# Side-chain changes in a minibinder against a DUF4468 protein

The target is a DUF4468 domain-containing protein from Ignavibacteria.

Target sequence: MQKYLLIFCLLFIAAKFSHGQNVNHNWKPLTINDAQRIWYDRSQLDTINSPTFDIWILEMHRPTLSLEGISENIMRTKTLYIVDLQQYKFGLKQVVYYDPSNQIIKSFKYDTNSITEEYKYIFPITENSFMQKLIDELLRLRKQKESAK

Starting binder: MSRAEERRAKRKEYRRLAKKFIKAAGIDEEESKVLLSLIDYSFDLFFGFDDLSEEEEEEEEEE

Structure prediction before any mutation:
Amino acid sequence: MQKYLLIFCLLFIAAKFSHGQNVNHNWKPLTINDAQRIWYDRSQLDTINSPTFDIWILEMHRPTLSLEGISENIMRTKTLYIVDLQQYKFGLKQVVYYDPSNQIIKSFKYDTNSITEEYKYIFPITENSFMQKLIDELLRLRKQKESAK
Amino acid sequence: MSRAEERRAKRKEYRRLAKKFIKAAGIDEEESKVLLSLIDYSFDLFFGFDDLSEEEEEEEEEE
Repeated sequence: MQKYLLIFCLLFIAAKFSHGQNVNHNWKPLTINDAQRIWYDRSQLDTINSPTFDIWILEMHRPTLSLEGISENIMRTKTLYIVDLQQYKFGLKQVVYYDPSNQIIKSFKYDTNSITEEYKYIFPITENSFMQKLIDELLRLRKQKESAK
Repeated sequence: MSRAEERRAKRKEYRRLAKKFIKAAGIDEEESKVLLSLIDYSFDLFFGFDDLSEEEEEEEEEE
């Protein structure tokens, strides 16, 4: 009896922790299927007024991710992307890796202020890419907000 | 060019771009291993090849 209550409580805690109980973020699904579990931070939508912007993306890895240089199993990766819609390119500003207990394993911050524009936004945004899908969702949500006014 | 050939060429190019970013950002060797490993893991997501079969992924391991 008690072990089922414990398992049930752990499932609630994990779900709660995974679905935007973080004080700093409002996670909404971008892609959830058997291959990918990705959320974006909707709280940043109202601050995107420029062709260049930052956006947080959360990915849950199932099975857990194993990367060269990190000995721990990675359950979640939180990445701060920087996007330039004029060049149609993006880059990485920060990556945070979490273990299955949602503790930070490592956090890497890349100093984009010391990098020239060519290298700051170095990855192209291509058709059918994750970033294209993110841009499409953000634009759709902006249109929805404008129509509701 | 086939989708598999396109994927292989773009994977090579994007590893090159990642290495350029690493050099420009002054990322040390230990941190660069992690970043390159992440980009390899995320490649299909980044560049729209997440619909390719496992057979095409095996071709890329030959490089």

All structures and binding effects described here are computed, and none has been measured.

## Aromatic contacts on helices 1 and 2

Introducing Glu31→Trp and Tyr41→Arg into the starting binder, the initial baseline, is predicted to lower binding. On helix 2, Trp31 keeps the contact with target Phe108 and adds Lys106 and Ser107. Arg41 still touches target Leu65 but loses the tyrosine's hydrogen bonds to Glu59 and His61, which may outweigh that gain.

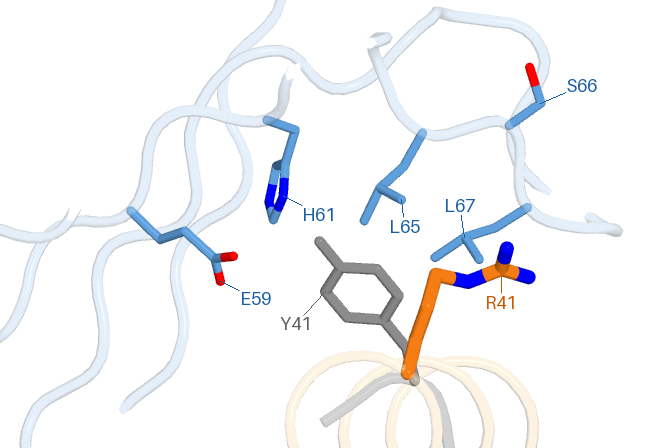
Tyr41→Arg beside target Glu59, His61 and Leu65, with the old side chain gray, the new one orange and target residues blue. Here and below, any dashes link polar atoms that lie close in one sampled model; only those that persist from model to model count as bonds in the text.

The Lys20→Val, Tyr41→Gly variant is modelled to associate far less readily than the baseline. It cannot be placed reliably, so its contacts are unknown. Losing the ring at position 41 could contribute, as could replacing Lys20, which lies against target Tyr119 from helix 1.

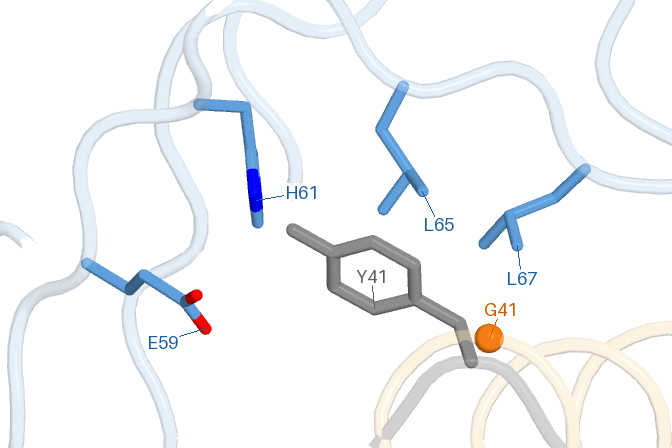
Tyr41→Gly near target Glu59, His61, Leu65 and Leu67.

A binder carrying Lys20→Arg and Phe21→Asp is expected to engage the target far less strongly than the baseline does. Its placement is also uncertain. Phe21 ordinarily meets target Tyr110, Ile115 and Ile122, and a carboxylate plausibly suits this nonpolar patch poorly, although the two mutations are not separated.

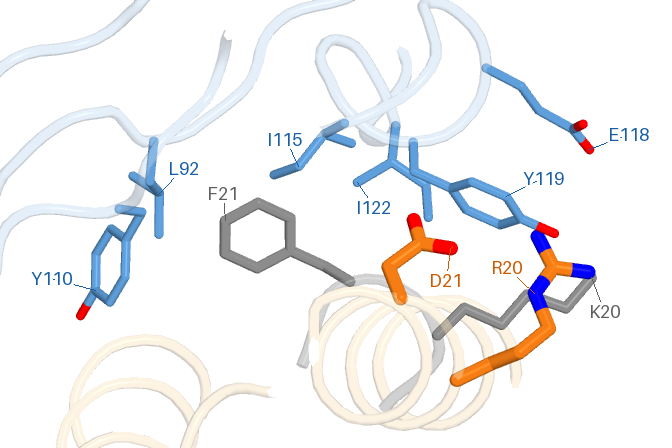
The Phe21→Asp, Lys20→Arg variant superposed on the earlier design's pose, with target Tyr110, Ile115, Tyr119 and Ile122.

Introducing Tyr14→Phe and Ser42→Lys is predicted to raise binding. The helix 1 ring moves from target Pro124 to Phe123. On helix 2, where Ser42 has no stable partner, Lys42 forms a salt bridge with target Glu59, and binder Phe46 gains a backbone hydrogen bond to target Thr126. Charge pairing is a reasonable explanation, but either mutation could be responsible. Both enter the baseline.

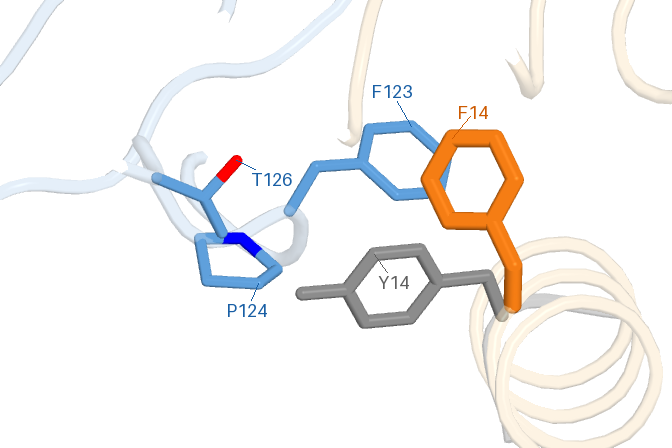
Tyr14→Phe beside target Phe123, Pro124 and Thr126.

## The patches around target Phe130 and Tyr97

The Phe21→Leu, Leu45→Tyr variant is computed to associate less readily than the new baseline. Leu21 touches target Ile122 in place of Tyr110 and Ile115, again suggesting a role for the ring. Late in helix 2, Tyr45 retains the leucine's packing and backbone hydrogen bond with target Phe130 but loses Ile38.

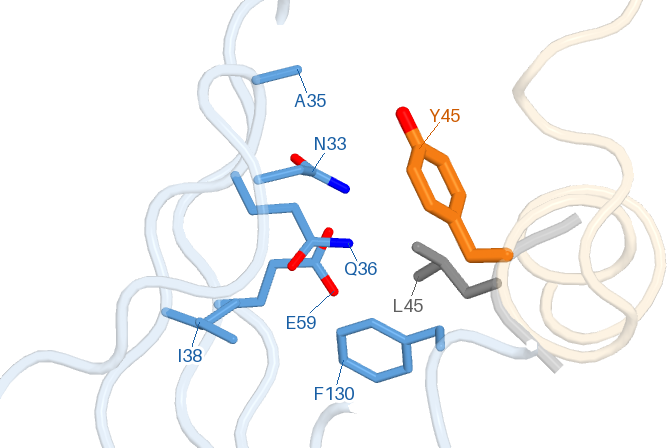
Leu45→Tyr among target Gln36, Ile38 and Phe130.

With Leu45→Ala alone, the binder is predicted to engage the target about as strongly as the baseline does. Side-chain contacts with target Ile38 and Phe130 disappear, while the backbone bond to Phe130 persists and binder Ile39 gains a possibly compensating contact with target Leu92. The baseline keeps Leu45.

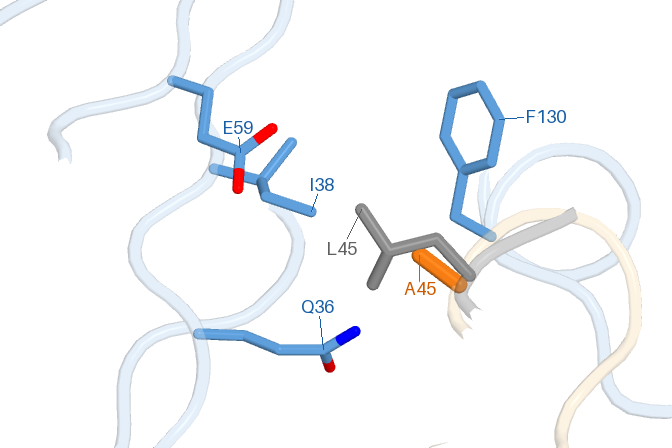
Leu45→Ala with target Gln36, Ile38, Glu59 and Phe130.

Introducing Glu30→Trp and Leu38→Val into helix 2 is expected to lower binding. Trp30 trades a salt bridge with target Lys106 for packing against Lys106 and Phe108 and a hydrogen bond to the Gly69 backbone. The shorter Val38 reaches target Leu67 and Tyr97 but no longer Val95, and binder Ser37 loses its hold on target Leu67 and Glu68. Any of these losses may matter.

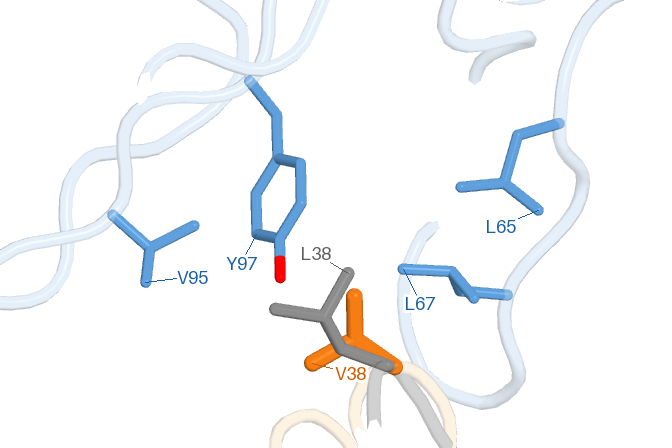
Leu38→Val facing target Leu67, Val95 and Tyr97.

## Helix 3 and the end of helix 1

The Glu60→Asp variant is modelled to associate about as readily as the baseline. Neither acid makes a lasting target contact from helix 3, which probably explains the indifference. The mutation is not retained.

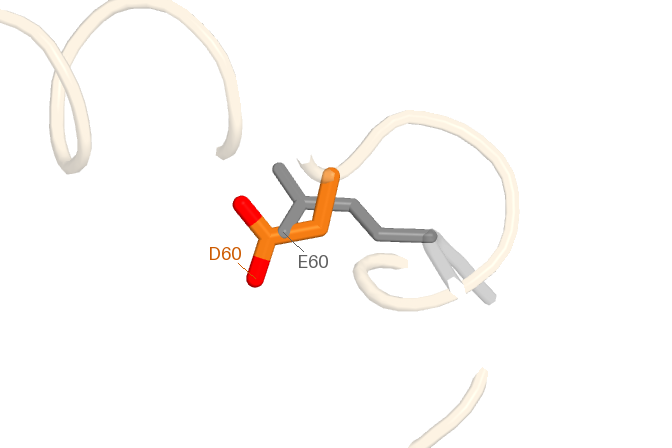
Glu60→Asp, with the old binder superposed on the new pose and no target residue near enough to draw.

The Ala25→Met variant is predicted to engage the target far more strongly than the baseline does. At the end of helix 1, alanine only grazes target Ile115, whereas methionine rests against Tyr110, Asp111 and Ile115. Its long, flexible side chain appears to fill space that a methyl group leaves open. Farther away, binder Phe14 gains target Pro124, and binder Lys42 hydrogen-bonds to target Tyr81. The end of helix 2 also rearranges: Phe46 leaves target Tyr81 and takes over target Ile38 from Leu45, which loses its backbone bond to target Phe130. Met25 joins the baseline.

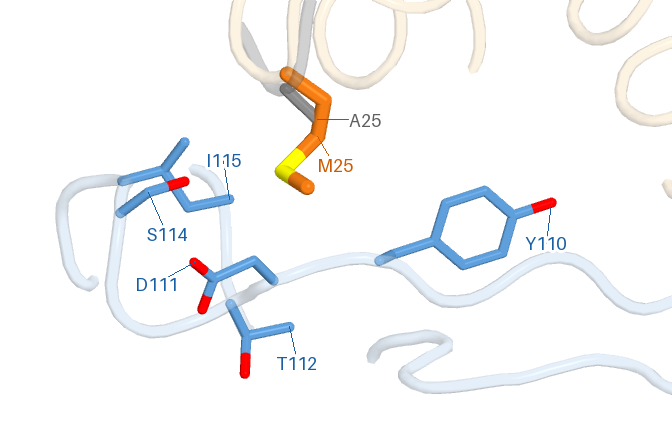
Ala25→Met beside target Tyr110, Asp111 and Ile115.

## The nonpolar faces of the helices and their adjoining loops

Introducing Phe46→Asp is predicted to lower binding. Phe46 lies against target Ile38 and Glu59 and pairs its backbone with those of Phe130 and Met131. Asp46 instead touches target Ser129 and bonds to the Phe130 backbone, while neighbouring binder Phe47 loses target Tyr81, Phe90 and Thr126. A small charged residue here seems to unsettle both aromatic positions.

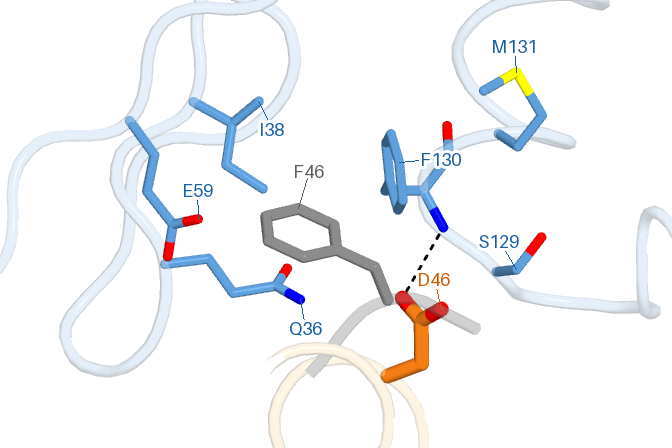
Phe46→Asp among target Ile38, Glu59, Ser129, Phe130 and Met131.

The Leu17→Tyr, Glu31→Phe variant is computed to associate far less readily than the baseline. Leu17 touches target Ile122 and Phe123, but Tyr17 keeps only the former, while Phe31 meets target Phe108 as the glutamate does. The binder shifts, and its Phe14, Ala18 and Lys20 all lose contacts. The bulkier tyrosine may displace helix 1, though this step does not isolate it.

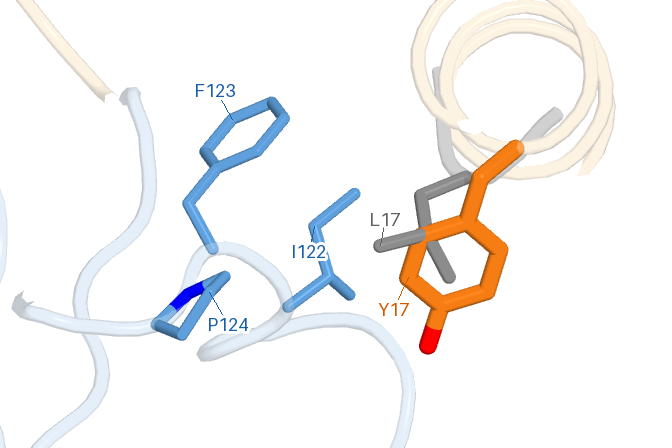
Leu17→Tyr beside target Ile122, Phe123 and Pro124.

A binder with Ile27→Leu and Leu38→Phe is expected to engage the target far less strongly than the baseline does. Loop residue 27 contacts target Tyr110 either way, and Phe38 adds target Thr77 to Leu67, Val95 and Tyr97. However, binder Phe14, Lys42 and Phe46 lose target Pro124, Tyr81 and Ile38, respectively, suggesting that the pair disturbs the wider fit.

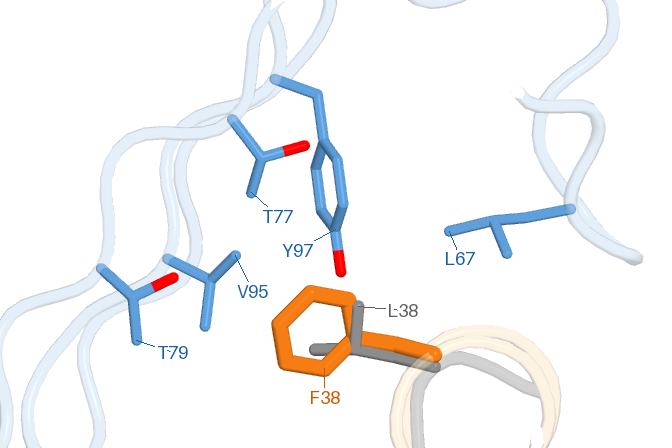
Leu38→Phe facing target Leu67, Thr77, Val95 and Tyr97.

Introducing Phe47→Tyr at the end of helix 2 is predicted to lower binding. The backbone bond to target Thr126 survives, but the ring leaves target Tyr81, Phe90 and Met131 for Pro124 and Thr126. The added hydroxyl is probably hard to accommodate in the original, largely nonpolar pocket.

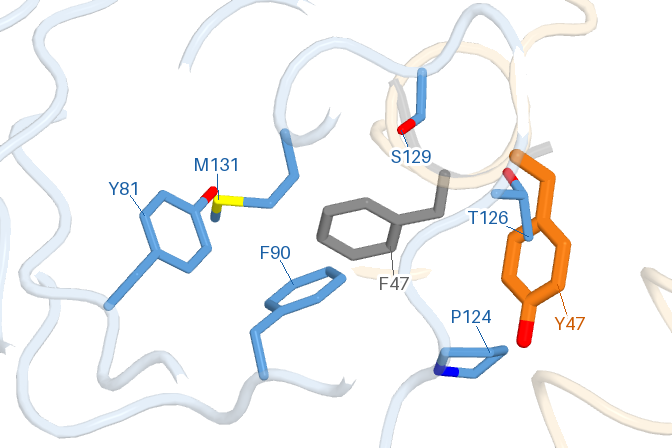
Phe47→Tyr with target Tyr81, Phe90, Pro124, Thr126 and Met131.

The single Leu38→Phe variant is modelled to associate less readily than the baseline. The ring again gains target Thr77, and binder Lys42 again loses its bond to target Tyr81, so extra bulk here appears to cost a nearby polar contact. The decline is smaller than with Ile27→Leu included, implying that the loop mutation adds a penalty in that pairing.

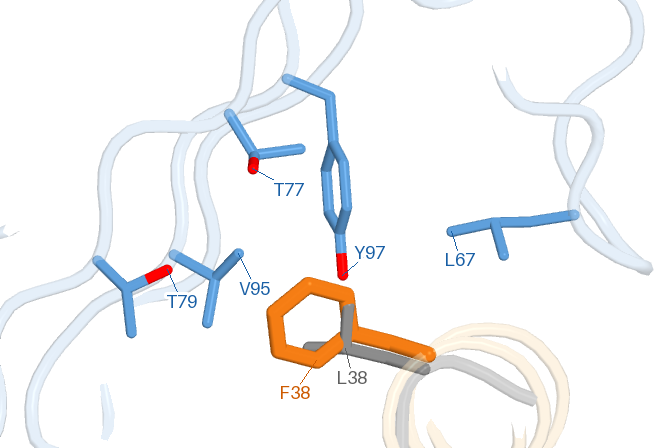
Leu38→Phe near target Leu67, Thr77, Thr79, Val95 and Tyr97.

The Phe49→Pro variant is predicted to engage the target about as strongly as the baseline does. In the loop after helix 2, Phe49 rests on target Thr126 and Asn128, whereas proline merely brushes Asn128. Binder Leu45 gains contacts as Tyr41 and Phe46 lose some, and these changes may balance. Phe49 stays.

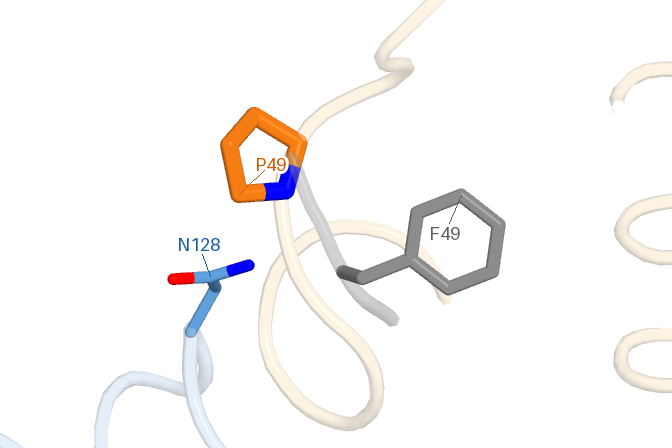
Phe49→Pro near target Asn128, with the old binder superposed on the new pose.

Introducing Leu45→Ala, now alongside Met25, is expected to lower binding sharply. Leu45 only skims target Gln36, Glu59 and Phe130 in this baseline, so its own contacts do not explain the drop. Ala45 bonds to the target Phe130 backbone and binder Phe46 moves to target Tyr81 and Phe90, while binder Phe14, Ile39 and Lys42 lose contacts. Since the same mutation is neutral before Met25 enters, its effect seems to depend on how the rest of the binder sits.

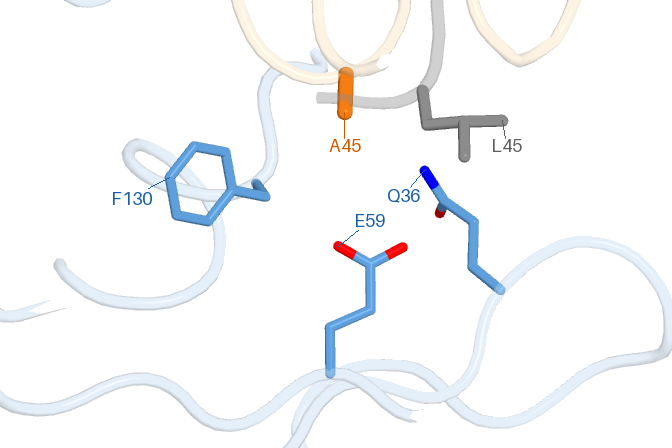
Leu45→Ala beside target Gln36, Glu59 and Phe130.

The combined Leu38→Phe, Phe47→Tyr variant is computed to associate less readily than the baseline. Each residue behaves as it does alone: Phe38 adds target Thr77, and Tyr47 leaves target Tyr81, Phe90 and Met131. Binder Lys42 again loses target Tyr81, and neither mutation rescues the other.

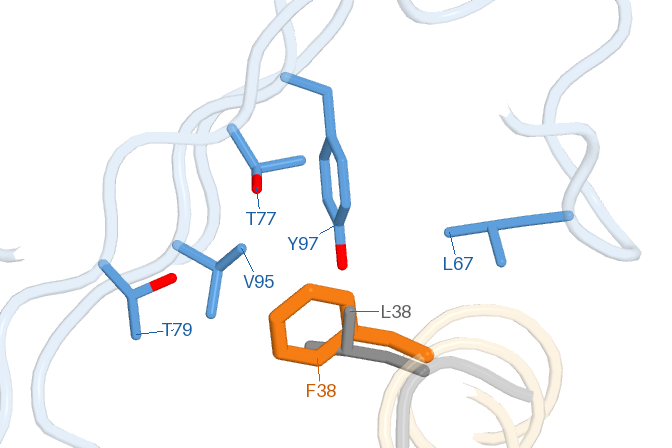
Leu38→Phe in the double variant, with target Leu67, Thr77, Val95 and Tyr97.

## The interface as a whole

The best design carries Tyr14→Phe, Ala25→Met and Ser42→Lys. It is predicted to bind far better than the starting binder, and its interface is modelled with confidence.

Final binder: MSRAEERRAKRKEFRRLAKKFIKAMGIDEEESKVLLSLIDYKFDLFFGFDDLSEEEEEEEEEE

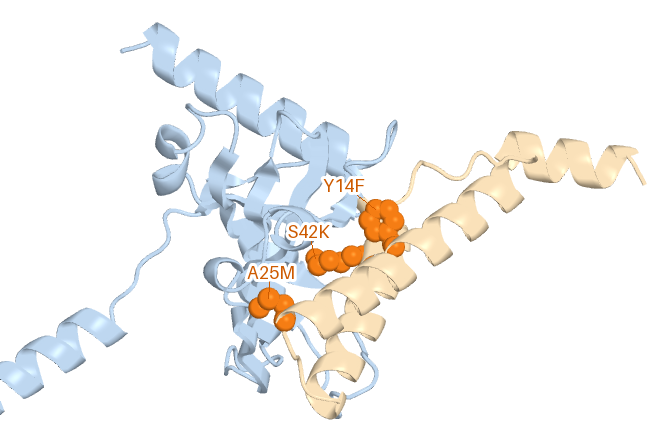
The final complex, with the target pale blue, the binder pale orange and side chains that differ from the start as orange spheres.

On helix 1, the predictions favor a long nonpolar side chain at position 25, reaching target Tyr110 and Ile115; methionine here is the only gain traced to a single mutation. Paired mutations also support Phe21 on the same patch, and Phe14 and Leu17 along target residues Ile122 to Pro124.

On helix 2, they favor a leucine-sized residue at 38 against target Leu67, Val95 and Tyr97, and phenylalanines at 46 and 47, the first on target Ile38 and the second among Tyr81, Phe90 and Met131. Between these patches, binder Tyr41 and Lys42 supply polar partners for target Glu59, His61 and Tyr81, although neither is tested alone.

The predictions disfavor aspartate at 46, a hydroxyl on the ring at 47 and phenylalanine at 38. Less directly, they argue against charge at 21, added bulk at 17, leucine at 27 and loss of the tyrosine at 41. Positions 49 and 60 tolerate the mutations tried, but Leu45 is best kept once Met25 is present, so a mutation that is neutral on one baseline deserves a fresh test on the next.